Antibody Variants Against a DRBM Domain-Containing Protein

A cysteine in a loop marks this binding site, with helical residues to one side and a strand to the other. The target is a DRBM domain-containing protein from Pseudomonadota, and the binder is an antibody Fv. All structures and binding effects here are computed, not measured.

Target sequence: MKKADPVLNYEEFPHLCYDVVKIEKAELPSGGSNGTCYRYVVANSVSSVTGYRQGTKREVTQYCAALIVDLNLRTIPKKKV

Starting antibody: VH: QVQLQQWGAGLLKPSETLSLTCAVYGGSLSGYYWSWIRQPPGKGLEWIGEINHSGSTNYNPSLKSRVTMSVDTSKNQFSLKVSSVTAADTAVYFCARALGEGLWLDVWGKGTTVTVSS VL: QSVLTQPPSASGTPGQRVSISCSGSSSNIGIISVWWYQQLPGTAPKLLIFHNNVRPSGVPDRFSGSKSGTSASLAISGLRSEDEADYYCAARDVDLGMNVFGTGTKVTVL

Predicted starting complex, target first:
Amino acid sequence: MKKADPVLNYEEFPHLCYDVVKIEKAELPSGGSNGTCYRYVVANSVSSVTGYRQGTKREVTQYCAALIVDLNLRTIPKKKV
Amino acid sequence: QVQLQQWGAGLLKPSETLSLTCAVYGGSLSGYYWSWIRQPPGKGLEWIGEINHSGSTNYNPSLKSRVTMSVDTSKNQFSLKVSSVTAADTAVYFCARALGEGLWLDVWGKGTTVTVSS
Amino acid sequence: QSVLTQPPSASGTPGQRVSISCSGSSSNIGIISVWWYQQLPGTAPKLLIFHNNVRPSGVPDRFSGSKSGTSASLAISGLRSEDEADYYCAARDVDLGMNVFGTGTKVTVL
Repeated sequence: MKKADPVLNYEEFPHLCYDVVKIEKAELPSGGSNGTCYRYVVANSVSSVTGYRQGTKREVTQYCAALIVDLNLRTIPKKKV
Repeated sequence: QVQLQQWGAGLLKPSETLSLTCAVYGGSLSGYYWSWIRQPPGKGLEWIGEINHSGSTNYNPSLKSRVTMSVDTSKNQFSLKVSSVTAADTAVYFCARALGEGLWLDVWGKGTTVTVSS
Repeated sequence: QSVLTQPPSASGTPGQRVSISCSGSSSNIGIISVWWYQQLPGTAPKLLIFHNNVRPSGVPDRFSGSKSGTSASLAISGLRSEDEADYYCAARDVDLGMNVFGTGTKVTVL
């Protein structure tokens, strides 16, 4: 997004704020594994997202960091200007 | 406003089981996680574990073998047991509400002092 | 025990700015938002900051938080005598599967 990022209303909607709960080494559900895989959980008060991602711990961690930014942008209402 | 009231035995001998209860007022157990945290005298905070209304738990790995948490939904209460206590378990014990699994603690009880005699 | 390290103390005079650092790792602060708690003498901790820099309702705007890499900072501007307390950073640690607290910082108002 090239426009200024919206200001999210975390103060009024803390229950909608996602964060990373779990990243743990795992096998892919399909069973194939050339390289490492991690199961991740990101959650807020009302919802959680579980997924699997092949990559290094660092790569999956960066993916989860980006995922919660995207989820919060989609979920938390914007502040009025 | 959600409030937490906590109670339990404050003086124990080594090898006994610590048992604490926390009652939730002004809100429901469902939709949140419920946590226990302890603070030894003059020291920092240590997270013990969390439980939700259906009984699902996450425990501090260093304490897991001695810790059991439970819920009583009919009384809107949750409880902590720590078995085989030693002097190292002497602390103020707090119950608290987590906004969700693994999230921050937004409401705290007032604390219960537990002393394990040496 | 604690995987988050804080200085044991910090001090200032009324009106000054005090900063408290919190040093963590890639398993906690590096990927998880930082939370801050204030503990006044003889009381339970109170949530001061969540999501790195967000103040809950009722927390004065002189409290601010920031995070960079695996470290975080709490700043208290316009220091007041009622800010004399212990301050703890906190976060989820995904390797341990638990919430972790910092070692704590005693703030003294001179």

Numbering runs sequentially along each chain. At the start, heavy CDR-H3 reaches target P14, H15, C17, V21, N44 and S45. Light CDR-L2 lies against helical target Y10 and E11, while CDR-L1 and CDR-L3 follow the strand from target D19 to I23.

Round 1. Relative to the running best, light I32->L weakens the predicted association with the target. Both side chains rest on target V20 from CDR-L1. Elsewhere, heavy E101 gains a salt bridge to target K22 and heavy L99 leaves target H15. Leucine branches farther from the backbone and may fit less well, but the contacts give no clear cause. The start remains the running best.

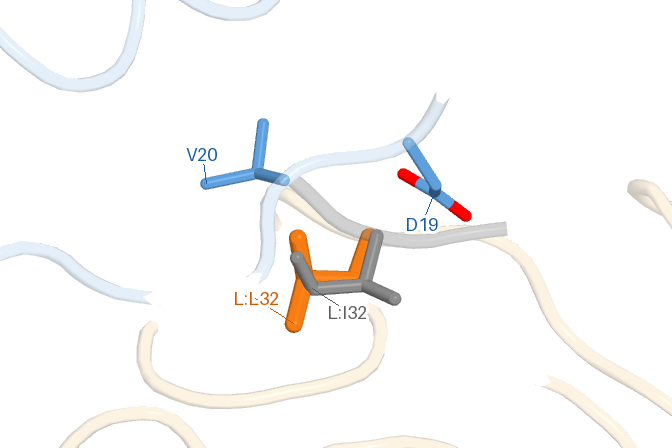
Light I32->L near target D19 and V20, with the old side chain gray, the new one orange and target residues blue. Throughout, dashed lines are the polar contacts of just the one model drawn; the text counts only contacts that most of the models share.

Round 2. Light R92->A appears to impair modelled binding. In CDR-L3, arginine donates a hydrogen bond to the backbone of target V21. Alanine keeps no lasting contact, and heavy W104 also slips off target P14. The strand probably needs a long donor here, and the edit is dropped.

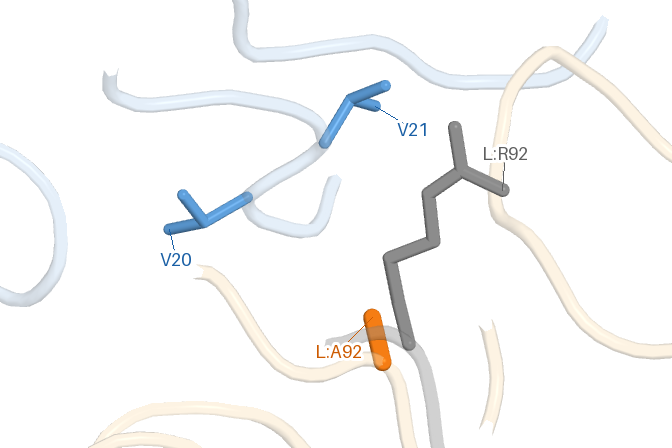
Light R92->A beside target V20 and V21.

Round 3. For light H51->F, predicted affinity is about flat. This CDR-L2 position still lies against target Y10 and C17, but its hydrogen bond to Y10 disappears. Either that bond contributes little or the larger ring makes up for it. Histidine stays.

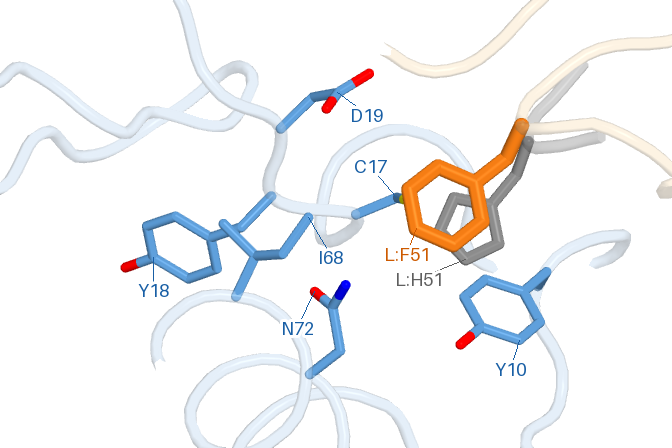
Light H51->F among target Y10, C17, Y18 and N72.

Round 4. Applied to this binder, light V54->F is predicted to be roughly neutral for binding. Valine in CDR-L2 touches target Y10 and E11, whereas phenylalanine touches only Y10. Light H51 loses its bond to target Y10 and heavy L99 leaves target H15, while heavy E101 pairs with target K22. These changes may cancel, and the edit is not kept.

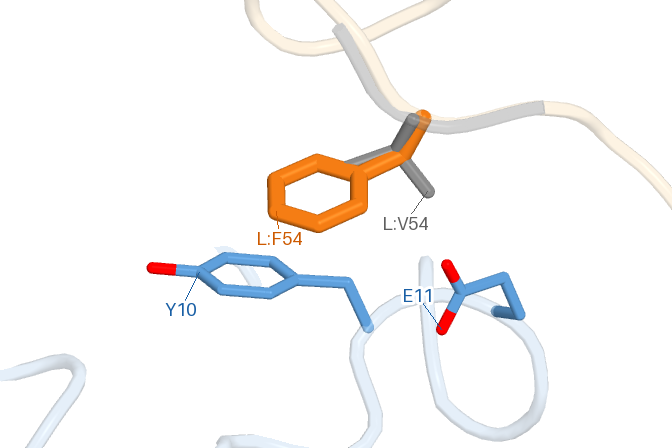
Light V54->F next to target Y10 and E11.

Round 5. When heavy E101->P / light I32->A / light H51->K is applied, binding is expected to strengthen. Proline in CDR-H3 keeps contact with target V21 and adds A43. Alanine only grazes target D19 and V20, and lysine lies along target Y10 and C17 without histidine's hydrogen bond. Light I31 now reaches target V20, and light V94 gains target V21 and a backbone-to-backbone bond with I23, although heavy L99 leaves target H15. A closer fit along the strand may explain the gain, but no single edit can be credited. All three enter the running best.

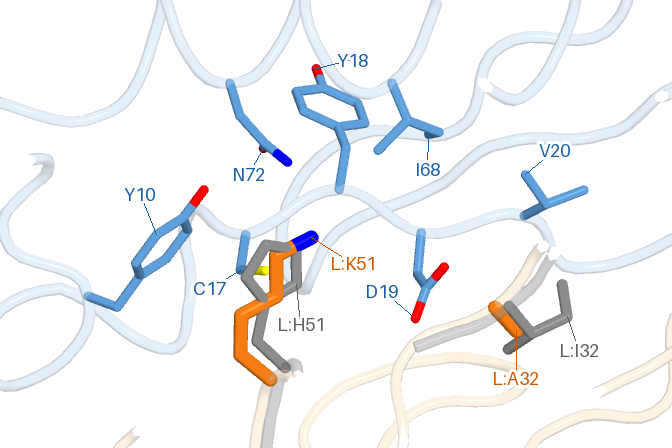
Light H51->K / light I32->A with target Y10, C17, D19 and V20.

Round 6. Compared with the running best, heavy L103->F / light R55->Q / light V94->L greatly weakens the computed association. Phenylalanine adds target D19 and A43 to the existing N44 contact, and light 55 only brushes target E11 either way. Valine at light 94 spans target V20 through I23, but leucine retains only V20 and loses the backbone bond. Heavy L99 also loses its bond to target S45. Losing these anchors plausibly outweighs the new packing, and the set is discarded.

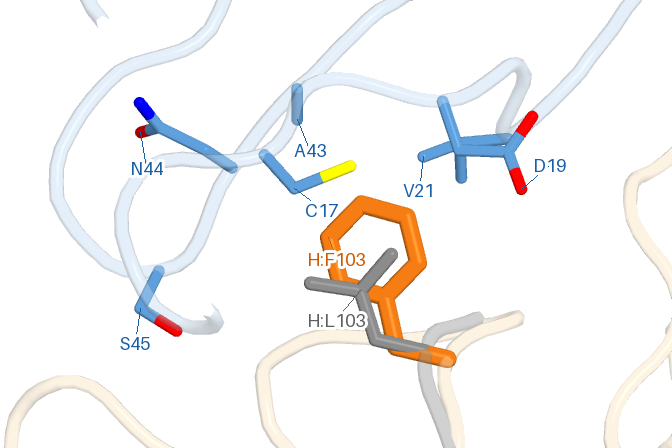
Heavy L103->F with target D19, A43, N44 and S45.

Round 7. Heavy L103->W / light F50->V / light R92->I appears to impair predicted binding severely. Beforehand, heavy L103 meets target N44, light F50 in the framework covers target Y10 and P14, and light R92 bonds to target V21. The variant cannot be placed reliably on the target, so its contacts are unknown. Removing the arginine may contribute, as in round 2. None of the edits is kept.

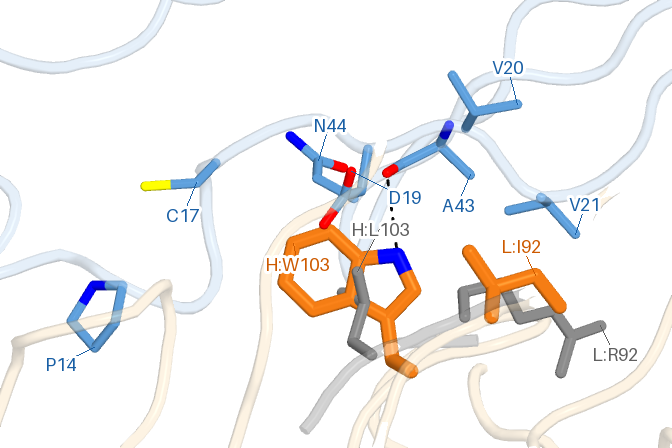
Heavy L103->W / light R92->I with target D19, V21, A43 and N44.

Round 8. In this binder, light K51->H is predicted to benefit binding. Histidine keeps the packing against target Y10 and C17 and restores the hydrogen bond to Y10. Since phenylalanine matches histidine in round 3 without that bond, the advantage may lie in having a ring instead of a flexible, charged chain. The gain in round 5 therefore probably comes from one or both of the other edits. This variant becomes the running best.

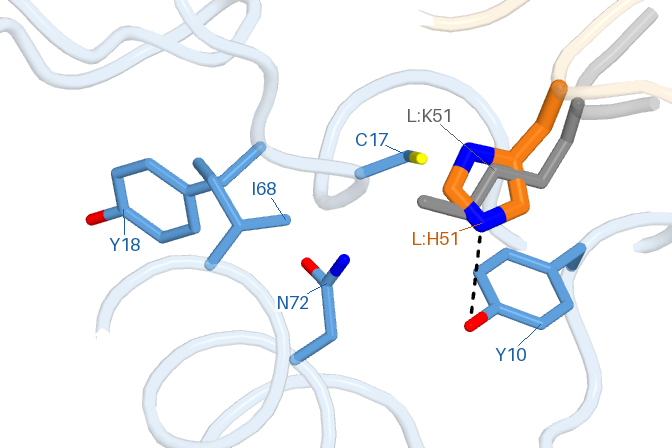
Light K51->H among target Y10, C17, Y18 and I68.

Round 9. With light H51->Y, the modelled hold on the target should strengthen. Tyrosine gives up the bond to target Y10 but extends the packing from Y10 and C17 to Y18 and D19. It also hydrogen-bonds to target N72 and the backbone of target Y18, while heavy W104 leaves target C17. A ring tipped with a hydroxyl seems to suit a pocket that offers both nonpolar surface and polar partners. The edit is carried forward.

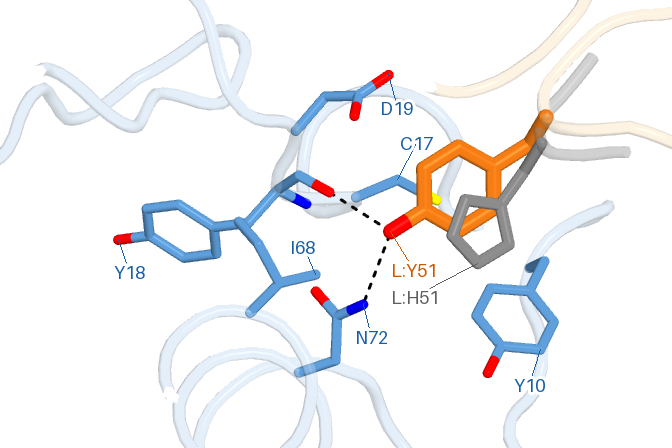
Light H51->Y with target Y10, C17, Y18, D19 and N72.

Round 10. Relative to the running best, heavy L99->D / light F50->V / light R55->G sharply weakens the predicted association. Aspartate adds a hydrogen bond to target S45 but abandons leucine's packing on target P14. Valine still touches P14, and glycine loses a marginal contact with target E11. Light Y51 also loses packing against target Y18 and D19. Trading a nonpolar side chain for a charge near the proline may be costly, though this round does not isolate it. The set is dropped.

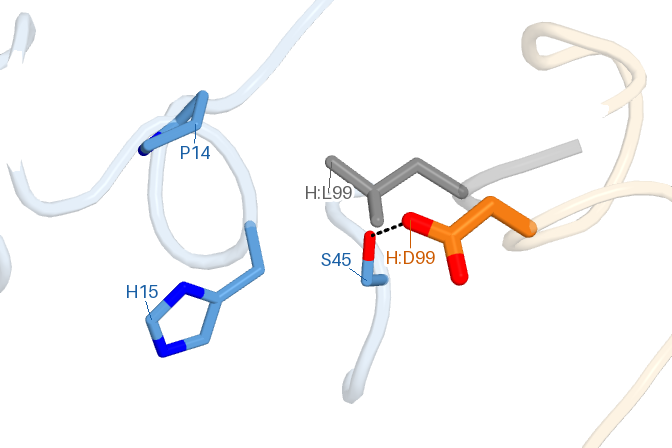
Heavy L99->D near target P14, H15 and S45.

Round 11. Heavy L99->Y / heavy G100->N / heavy G102->L appears to impair computed binding greatly. Tyrosine trades target P14 and S45 for H15. The glycines hardly touch the target, whereas asparagine bonds to target S45 and leucine reaches target H15, C17 and Y18. However, heavy L103 leaves target N44, light R92 loses packing on target V21, and light V94 loses its bond to target I23. The glycines may permit a loop shape that larger residues disturb. The running best is unchanged.

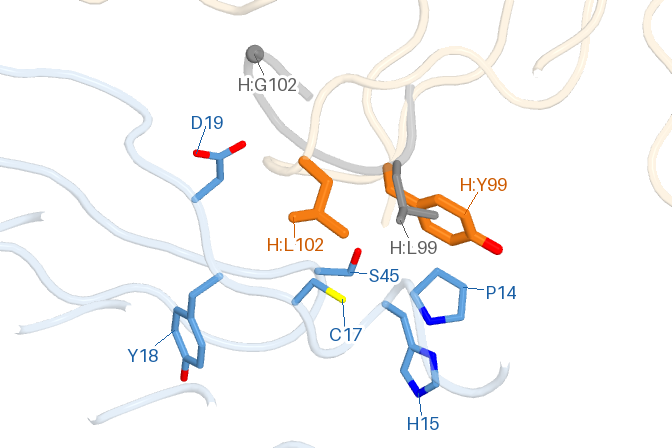
Heavy G102->L / heavy L99->Y near target P14, H15, C17, Y18 and S45, with the old binder laid onto the new pose.

Round 12. For heavy W104->Y / light I31->N / light Y51->W, predicted affinity is far down. Heavy 104 still meets target P14, while asparagine keeps target T61 and A65 but loses V20. Tryptophan at light 51 bonds to target Y10 and reaches I68, yet forfeits the bonds to target Y18 and N72. Light V94 also leaves target V21 and K22. The lost bonds and thinner strand coverage may both matter, and the edits are set aside.

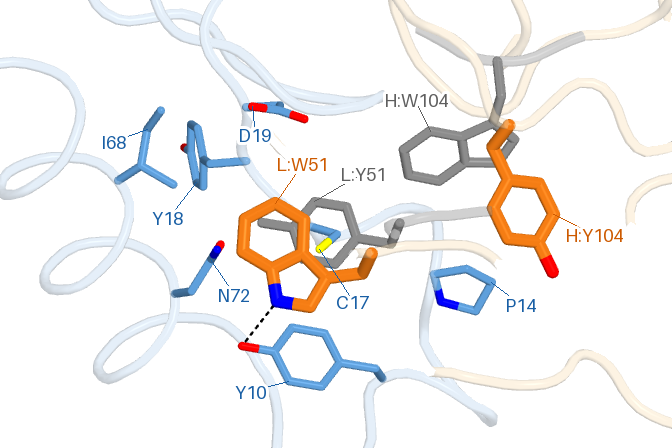
Light Y51->W / heavy W104->Y with target Y10, P14, Y18, I68 and N72.

Round 13. Applied to this binder, light A32->Y is predicted to be highly detrimental to binding. Alanine only skims target D19 and V20, and with tyrosine no trustworthy arrangement of the complex emerges. Together with round 1, this suggests limited room beside the strand: a position with little contact is not necessarily free to grow. Alanine stays.

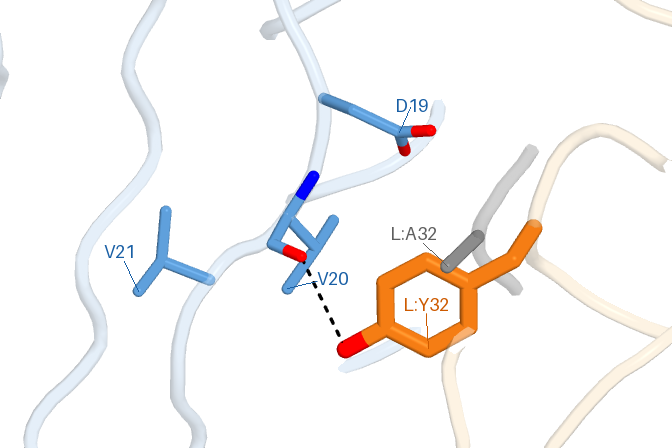
Light A32->Y beside target D19, V20 and V21.

Round 14. When light Y51->Q / light R92->G / light V94->I is applied, binding is expected to weaken greatly. Glutamine keeps target C17 and the bond to the Y18 backbone, but loses the other packing and the bond to target N72. Glycine lets go of target V21, and isoleucine touches only target I23, without the backbone bond. Several anchors loosen together, so their shares cannot be separated. The set is not kept.

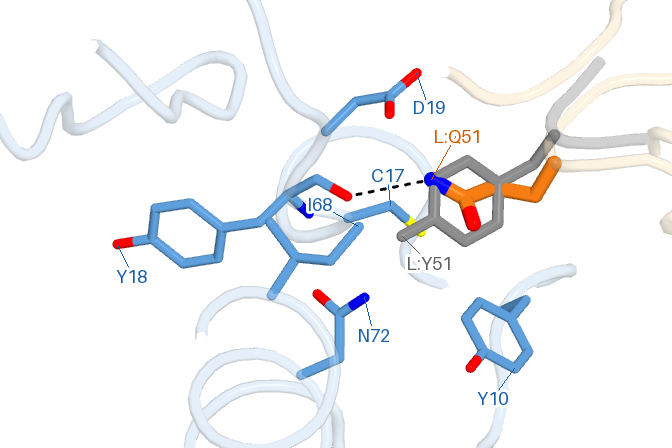
Light Y51->Q among target Y10, C17, Y18 and N72.

Round 15. Against the running best, light S33->N weakens the modelled association. Both residues hydrogen-bond to target D19 from CDR-L1, through backbone and side chain. Asparagine also presses against D19, while light Y51 loses its own contact there. The larger side chain may be crowding the tyrosine, and serine is retained.

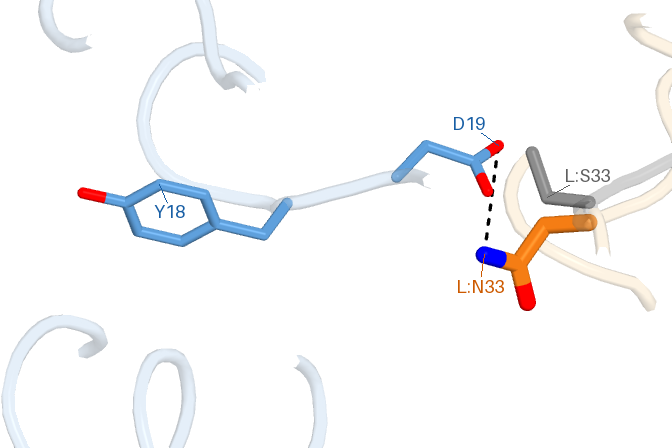
Light S33->N next to target Y18 and D19.

The best design overall comes from round 9. It differs from the start by heavy E101->P / light I32->A / light H51->Y and is predicted to bind far better, with a confidently modelled interface.

Final antibody: VH: QVQLQQWGAGLLKPSETLSLTCAVYGGSLSGYYWSWIRQPPGKGLEWIGEINHSGSTNYNPSLKSRVTMSVDTSKNQFSLKVSSVTAADTAVYFCARALGPGLWLDVWGKGTTVTVSS VL: QSVLTQPPSASGTPGQRVSISCSGSSSNIGIASVWWYQQLPGTAPKLLIFYNNVRPSGVPDRFSGSKSGTSASLAISGLRSEDEADYYCAARDVDLGMNVFGTGTKVTVL

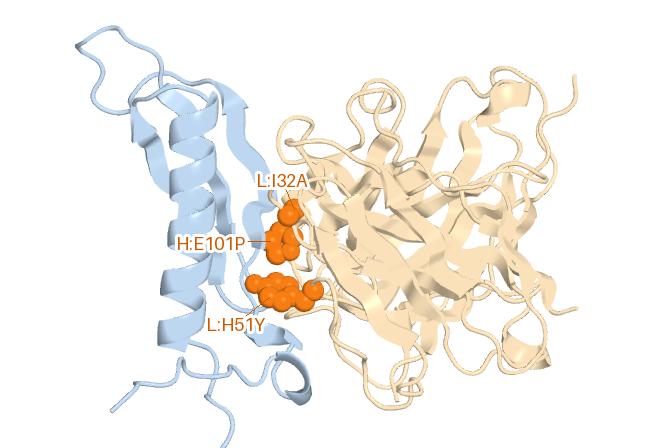
The whole final complex, with the target pale blue, the binder pale orange and side chains that differ from the start as orange spheres.

What does this target want? The predictions favor tyrosine at light 51, packing against target Y10 and C17 while bonding to Y18 and N72. Along the strand, they favor a small polar serine at light 33 for target D19 and a long donor, arginine, at light 92 for the backbone of target V21. Single edits support each of these choices.

Combined edits suggest, less firmly, alanine at light 32, valine at light 94 along target V20 to I23, and isoleucine at light 31 between target V20, T61 and A65. In CDR-H3, the favored design keeps its glycines and sets nonpolar heavy L99 and W104 on target P14, heavy P101 on target A43 and heavy L103 on target N44. Light D95 pairs with target K57 but is untested. The predictions argue against bulk at light 32 or 33, against removing light R92, and against gaining local contacts at the cost of backbone hydrogen bonds to the strand.